Nanobody design against a FeoA family protein from Oleidesulfovibrio alaskensis

The target, a FeoA family protein: MCLTHLQELQKAVVTAVSGNQELLKRLASMGLCSGTTVRMLKARKKGPLLVECKGTYLALSYDIASRIRLEPAQAVL

The starting nanobody, numbered sequentially rather than by an antibody scheme: QVQLQESGGGLVQAGGSLRLSCAKSGRTSGIIVMGWFRQAPGKEREFVAAIVLDFGLTNYADSVKGRFTILRDKGMNTAYLQMNSLEPEDTAVYYCAAGEIGFARAEDYDFWGQGTQVTVSS

Here is the predicted structure of the unmutated complex.
Amino acid sequence: MCLTHLQELQKAVVTAVSGNQELLKRLASMGLCSGTTVRMLKARKKGPLLVECKGTYLALSYDIASRIRLEPAQAVL
Amino acid sequence: QVQLQESGGGLVQAGGSLRLSCAKSGRTSGIIVMGWFRQAPGKEREFVAAIVLDFGLTNYADSVKGRFTILRDKGMNTAYLQMNSLEPEDTAVYYCAAGEIGFARAEDYDFWGQGTQVTVSS
Repeated sequence: MCLTHLQELQKAVVTAVSGNQELLKRLASMGLCSGTTVRMLKARKKGPLLVECKGTYLALSYDIASRIRLEPAQAVL
Repeated sequence: QVQLQESGGGLVQAGGSLRLSCAKSGRTSGIIVMGWFRQAPGKEREFVAAIVLDFGLTNYADSVKGRFTILRDKGMNTAYLQMNSLEPEDTAVYYCAAGEIGFARAEDYDFWGQGTQVTVSS
């Protein structure tokens, strides 16, 4: 699933991030990289998102969020 | 391709007020957050305030909570920093920042203004 489809207050694990190397490094420095748990806090339909990642809040544009692939936090038992 | 223009800086007595403005222009459709940072002589640039434009959600540094307010206009092209109860320690160059990502960290922001000087005299 894509981060833009995560429901408010739900958690998921980042599985992949797409983009050029500069964007990937920047997102990883914020904790948005494979293996990291994110929680949706607020979202507007086709608008910006606010998430919690590694204990901090991060605002994302819809375009950036659409580059982040997720799976449910318990996809691996 | 995004330009940020700060205005409203100047000299003010301690206890006084100033309002800073930052207008964004150019290809701004991806900009979701605007913020203010400041840098005093000999110190590192520090976070002051940020607003997620669409939500109106704000975040403030502890040192300015209750004294500063970040605002935006209806068109979401301008962010304001209302600074009240100013202290000499607030003296710094104030920078506007904007981005598709961010909130409290300078490295999160894509675009920066040139800065505006705020000087608070005792």

All structures and binding effects described here were predicted by computation, and none were measured.

Trial 1 combined I32Y in CDR1 with I101S in CDR3 and underperformed the parent sequence in silico. The binder's I32 had rested against target P48, A59, L60 and S61, and its I101 against the hydrophobic target residues M30, L58, L60 and I64. The variant could not be placed reliably. Tyrosine may have been too bulky, or serine too small and polar, but the two were not separated.

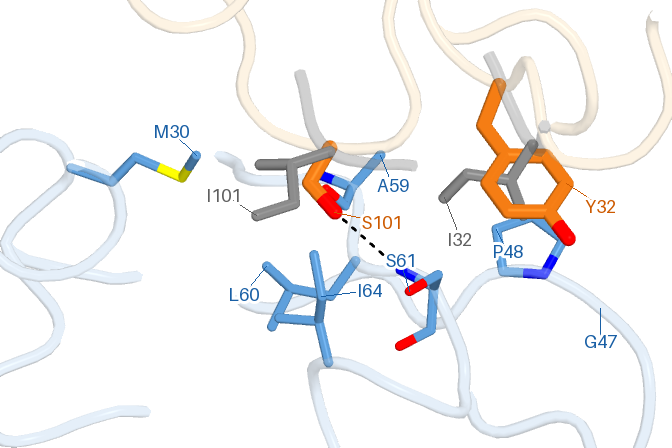
I32Y and I101S near target M30, P48, A59, L60, S61 and I64, with old side chains gray, new ones orange and target residues blue. Here and below, any dashes link polar atoms that lie close in one sampled model; the description keeps to bonds found in a majority of the models.

In trial 2, D54G in CDR2 was predicted to be tolerated. The aspartate had formed a salt bridge and a backbone hydrogen bond with target R44 and lain against P48. Glycine only grazed both, while binder V52 gained contact with P48. The salt bridge therefore seemed dispensable, though removing it brought no advantage, and the parent sequence was kept.

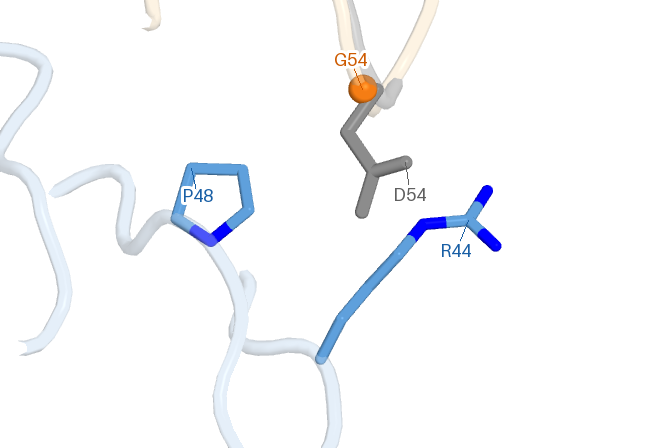
D54G beside target R44 and P48.

Trial 3 introduced F55W, E100D, G102F and D108N, a set predicted to be damaging. Binder F55 had covered target K42, A43, R44, P48 and L49. In CDR3, the backbones of E100 and G102 had hydrogen-bonded to those of target S61 and A59, and that of D108 to target R26. No dependable binding geometry emerged, so the loss could not be traced to one replacement.

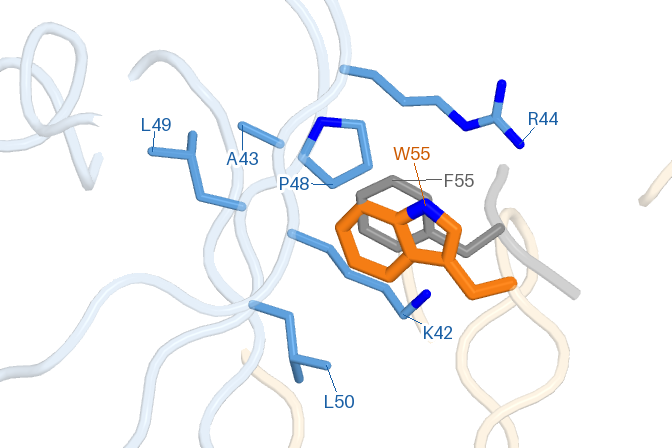
F55W among target K42, A43, R44, P48, L49 and L50.

F55Y and G102R, paired in trial 4, were predicted to bind worse, and the model of the complex was too uncertain to read. Tyrosine added only a hydroxyl to the binder's ring, whereas arginine put a long, charged side chain where glycine had met the backbone of target A59. Crowding at that close approach was a plausible cause.

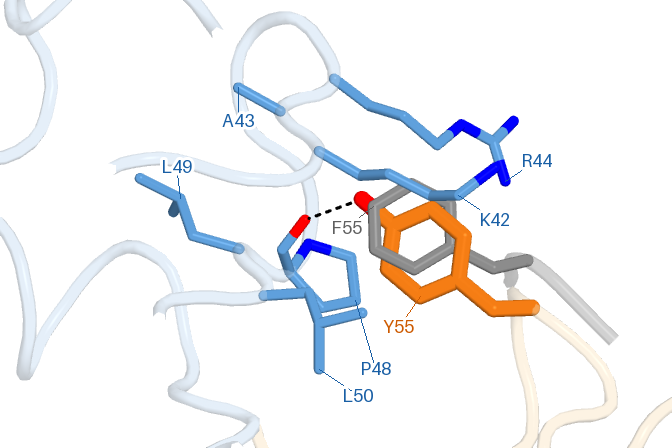
F55Y with target K42, R44, P48 and L50.

Trial 5, with D54Y, F55W, F103W and Y109K, performed on a par with the parent sequence in silico. Binder Y54 traded the salt bridge for hydrogen bonding and packing with target R44, and W55 shifted from R44 toward target L50. W103 lay against target Y57, as phenylalanine had, and K109 lost a faint contact with target R26. Larger aromatics evidently fitted, though gains and losses may have cancelled.

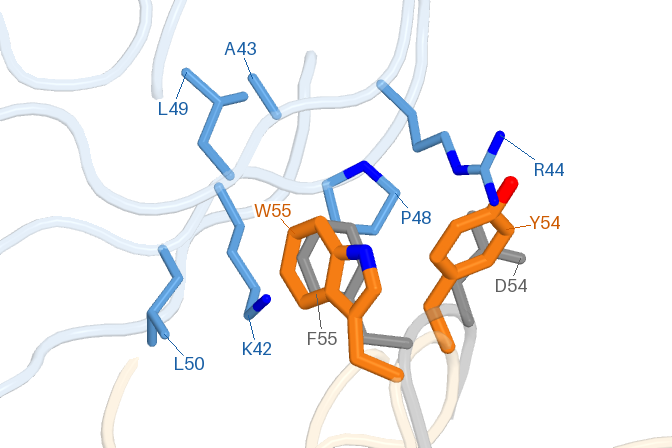
D54Y and F55W near target K42, R44, P48 and L50.

The combination of I32T, F55Y, E107L and Y109T in trial 6 was also predicted to be tolerated. Binder T32 kept target P48 and S61 but lost A59 and L60, and Y55 hydrogen-bonded to the P48 backbone. L107 and T109 made no lasting contact. Binder D108 gained a salt bridge with target R26, while F103 left target Y57. That tyrosine fitted at 55 pointed to G102R as the likelier problem in trial 4.

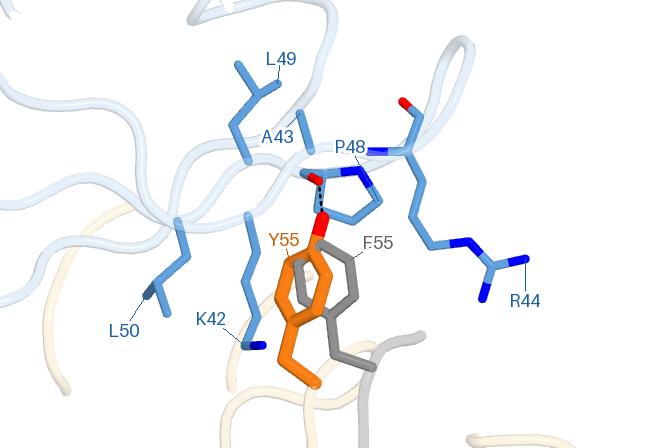
F55Y alongside target K42, R44, P48 and L50.

Trial 7 tested L57P, G102S, F103K and E107R, which together underperformed in silico and left the binder's position unresolved. Binder L57 had leaned on target L50, and F103 on target Y57. Proline restricts the backbone, lysine offers no ring for packing, and serine again put a side chain at 102, so several explanations remained open.

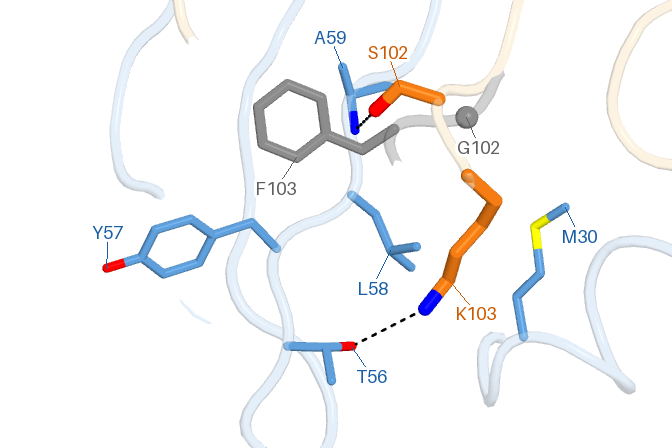
G102S and F103K near target T56, Y57, L58 and A59.

Worse binding was predicted for I32F, D54S, R105Y and D110E in trial 8, with no trustworthy structure to inspect. Binder D110 had paired with target R26, and R105 had only brushed target S29 and M30. As in trial 1, an aromatic replaced I32, hinting that its site by target P48 and A59 had limited room, though neither trial isolated this.

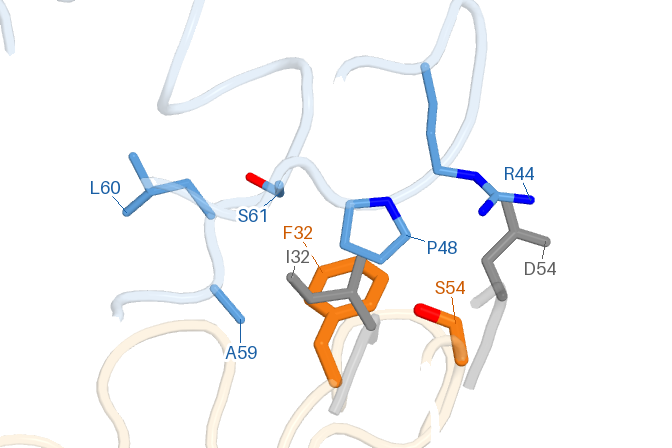
I32F and D54S with target R44, P48, A59, L60 and S61.

In trial 9, D54L with R105E left predicted binding about level. Leucine lay against target R44 and P48 without the aspartate's polar bonds, and E105 had no persistent partner. This again suggested that binder position 54 did not need a negative charge.

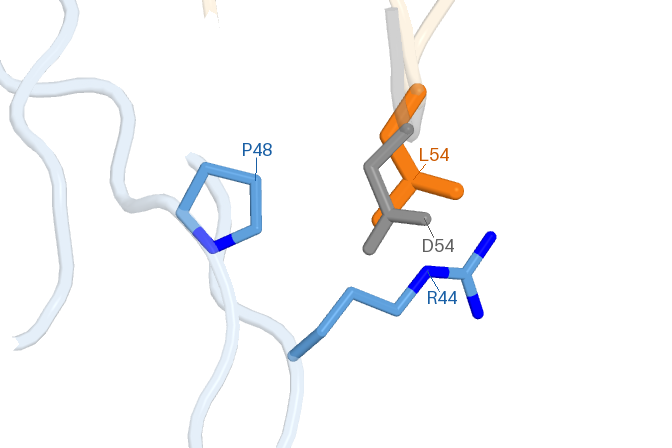
D54L next to target R44 and P48.

G30Y in CDR1, the sole replacement of trial 10, was predicted to be tolerated. Glycine and tyrosine alike only skimmed target S61, so the added ring apparently found nothing to pack against.

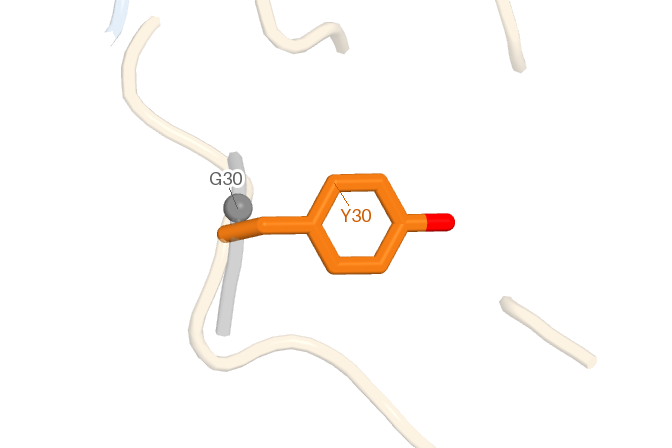
G30Y, with no target residue close enough to be drawn.

Trial 11 tried D110N, which made no appreciable difference in silico. The salt bridge with target R26 faded to a marginal contact, binder E100 lost a hydrogen bond to target S61, and F103 lost contact with target Y57. This charge pair, too, appeared to contribute little.

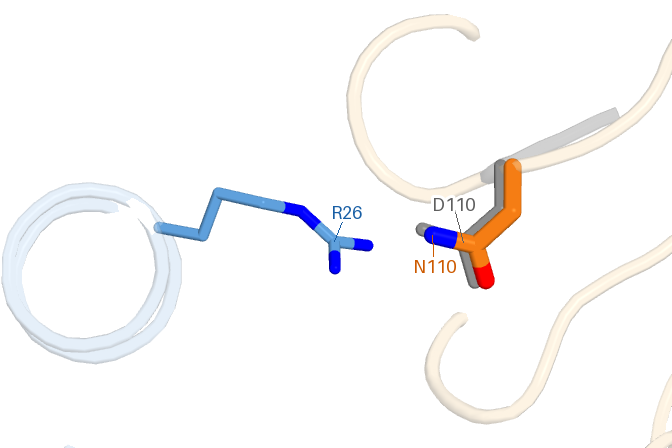
D110N beside target R26.

In trial 12, F103W alone outperformed the parent sequence in silico by a wide margin. Phenylalanine had packed only on target Y57, while the larger indole also reached L50, probably covering more of the nonpolar face of these strands. Binder V52 gained target P48, although L57 drew back from L50 and D54 lost its backbone bond to R44. In trial 5, W103 had not reached L50, so its benefit seemed to depend on its companions. This variant became the parent sequence.

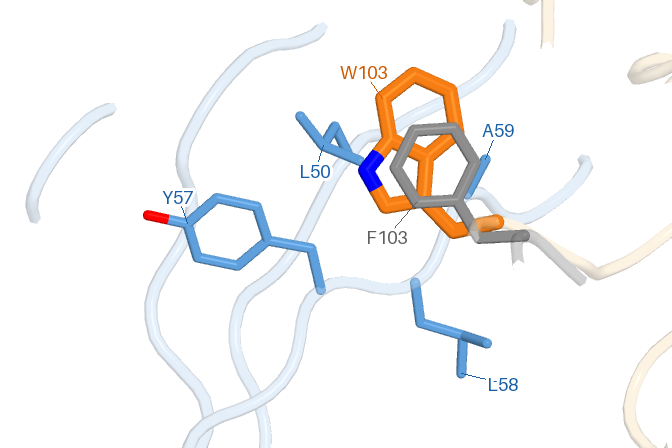
F103W against target L50, Y57, L58 and A59.

Trial 13 added L57W and R105H, a pair predicted to be advantageous. Binder L57 had by then scarcely met target K42 and L50, whereas tryptophan spread across K42, A43, R44, P48, L49 and L50. H105 settled against target T56, and W103 gained target A59. The broad tryptophan contact was an attractive explanation, but neither replacement was tried alone. Both were carried into the parent sequence.

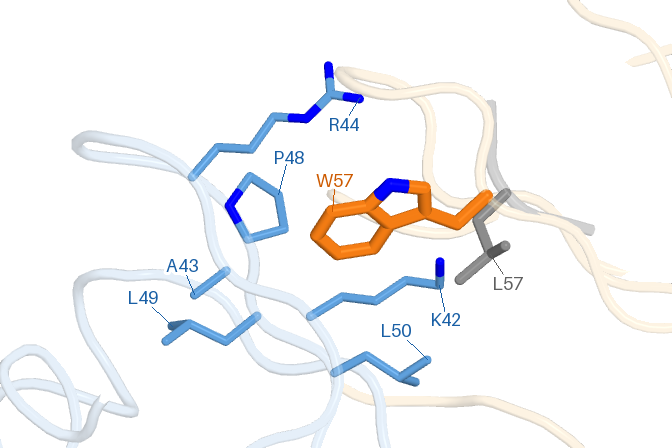
L57W with target K42, A43, R44, P48, L49 and L50.

Y109N in trial 14 was predicted to be severely damaging. The tyrosine had only grazed target R26, and asparagine made no lasting contact, so the interface contacts did not explain the loss. Tyrosine may have supported the shape of CDR3 in this parent sequence, although lysine and threonine had been tolerated within earlier combinations.

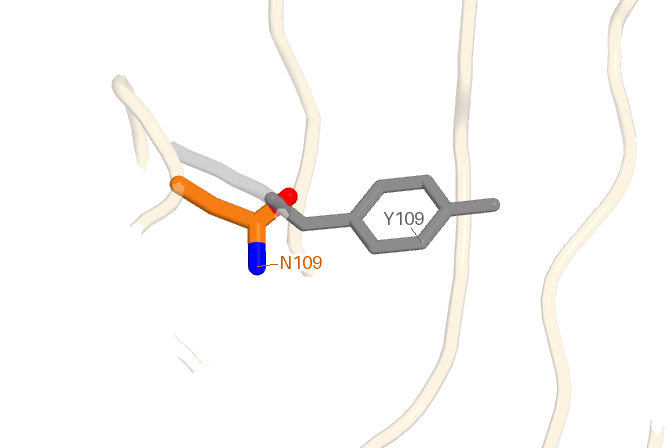
Y109N, with no target residue near enough to appear.

Trial 15 paired I101G with W103L and was predicted to bind far worse. Glycine gave up the isoleucine's packing on target M30, L60 and I64. Leucine retained target Y57 but lost L50, L58 and A59. Shrinking both side chains probably left much of the hydrophobic surface uncovered, and a regained salt bridge between binder D54 and target R44 did not make up for it.

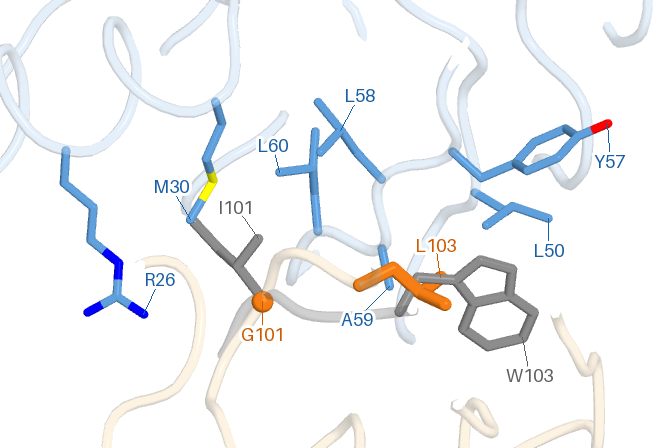
I101G and W103L near target M30, L50, Y57, L58, A59 and L60.

W103L returned with D108W in trial 16, and the variant underperformed in silico. Here leucine held target Y57, L58 and A59 but again missed L50. Binder W108 kept the backbone bond to target R26 and added packing on M30 and L58, while binder W57 lost target P48 and L49. The result was consistent with a need for a large ring at 103, though D108W may have contributed.

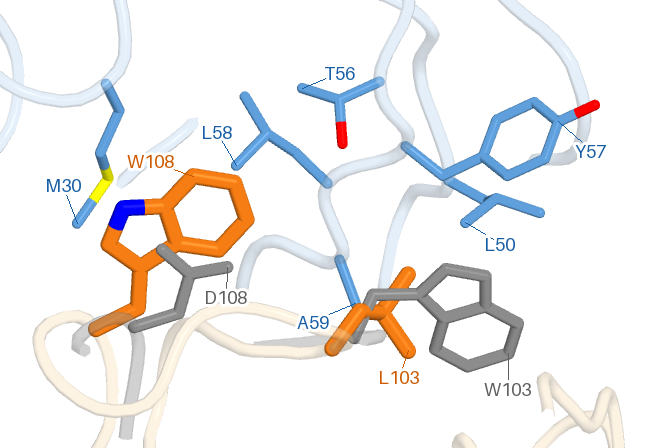
W103L and D108W with target M30, L50, Y57, L58 and A59.

For E100H and I101L in trial 17, the prediction was worse binding. Histidine preserved the backbone bond with target S61 and removed a negative charge near target D63, but lost the other S61 hydrogen bond and the packing on I64. Leucine touched the same target residues as isoleucine: M30, L60 and I64. Either the lost glutamate contacts or the altered branching at 101 could have been responsible.

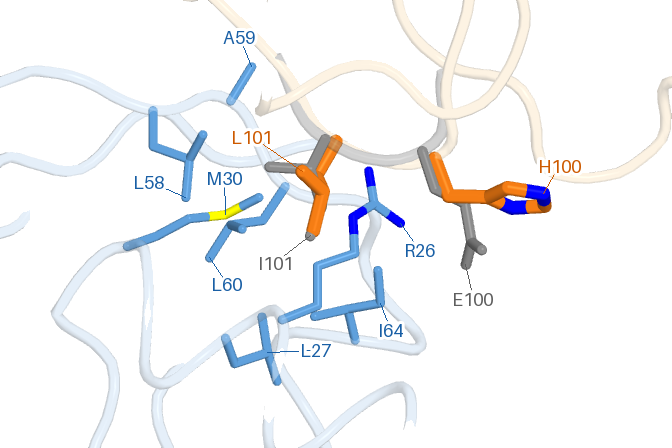
E100H and I101L near target M30, L60 and I64.

Trial 18 combined F55L, A104G, E107R and D110K and outperformed the parent sequence in silico. Binder L55 stayed on target R44 and P48, and position 104 remained out of contact. R107 gained a hydrogen bond to the backbone of target S29, and K110 exchanged the salt bridge to target R26 for one to E22. The two basic side chains plausibly suited this helical region, but no single replacement could be credited. All four were kept.

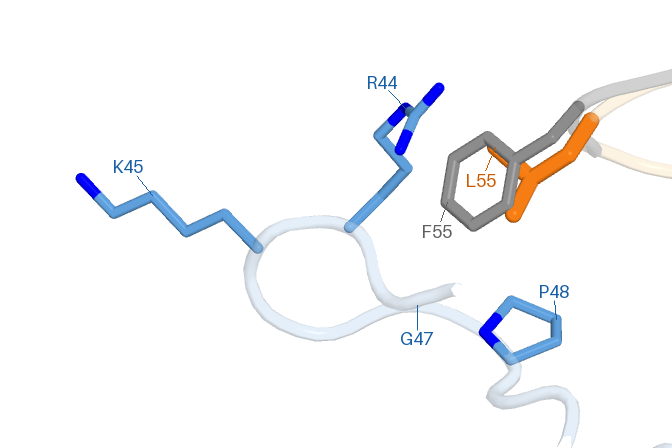
F55L beside target R44, G47 and P48.

That variant was the best overall and was predicted to bind far better than the starting nanobody, with a confidently modelled interface. It carried F55L, L57W, F103W, A104G, R105H, E107R and D110K.

Its sequence was: QVQLQESGGGLVQAGGSLRLSCAKSGRTSGIIVMGWFRQAPGKEREFVAAIVLDLGWTNYADSVKGRFTILRDKGMNTAYLQMNSLEPEDTAVYYCAAGEIGWGHARDYKFWGQGTQVTVSS

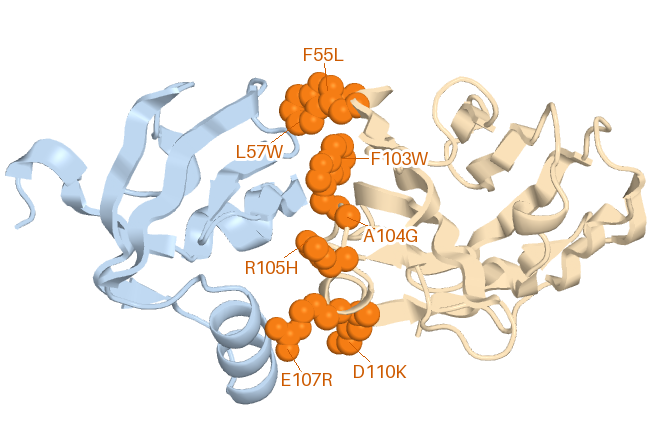
The final complex, with the target pale blue, the binder pale orange and side chains that differ from the start shown as orange spheres.

Overall, the predictions favored broad hydrophobic coverage anchored by backbone hydrogen bonds. The clearest preference was tryptophan at binder position 103, spanning target L50, Y57, L58 and A59. Supported less directly were tryptophan at 57 over target K42, R44 and P48 to L50, isoleucine at 101 against M30, L60 and I64, and a compact side chain at 32. Binder E100 and G102 supplied the backbone pairing with target S61 and A59.

Around the edges, binder positions 54 and 55 accepted varied side chains, and the original salt bridges to target R44 and R26 appeared optional. H105, R107 and K110 were favored as parts of combinations. The predictions argued against Y109N and, from combined replacements only, against smaller residues at 101 and 103, aromatics at 32 and any of the side chains tried in place of G102.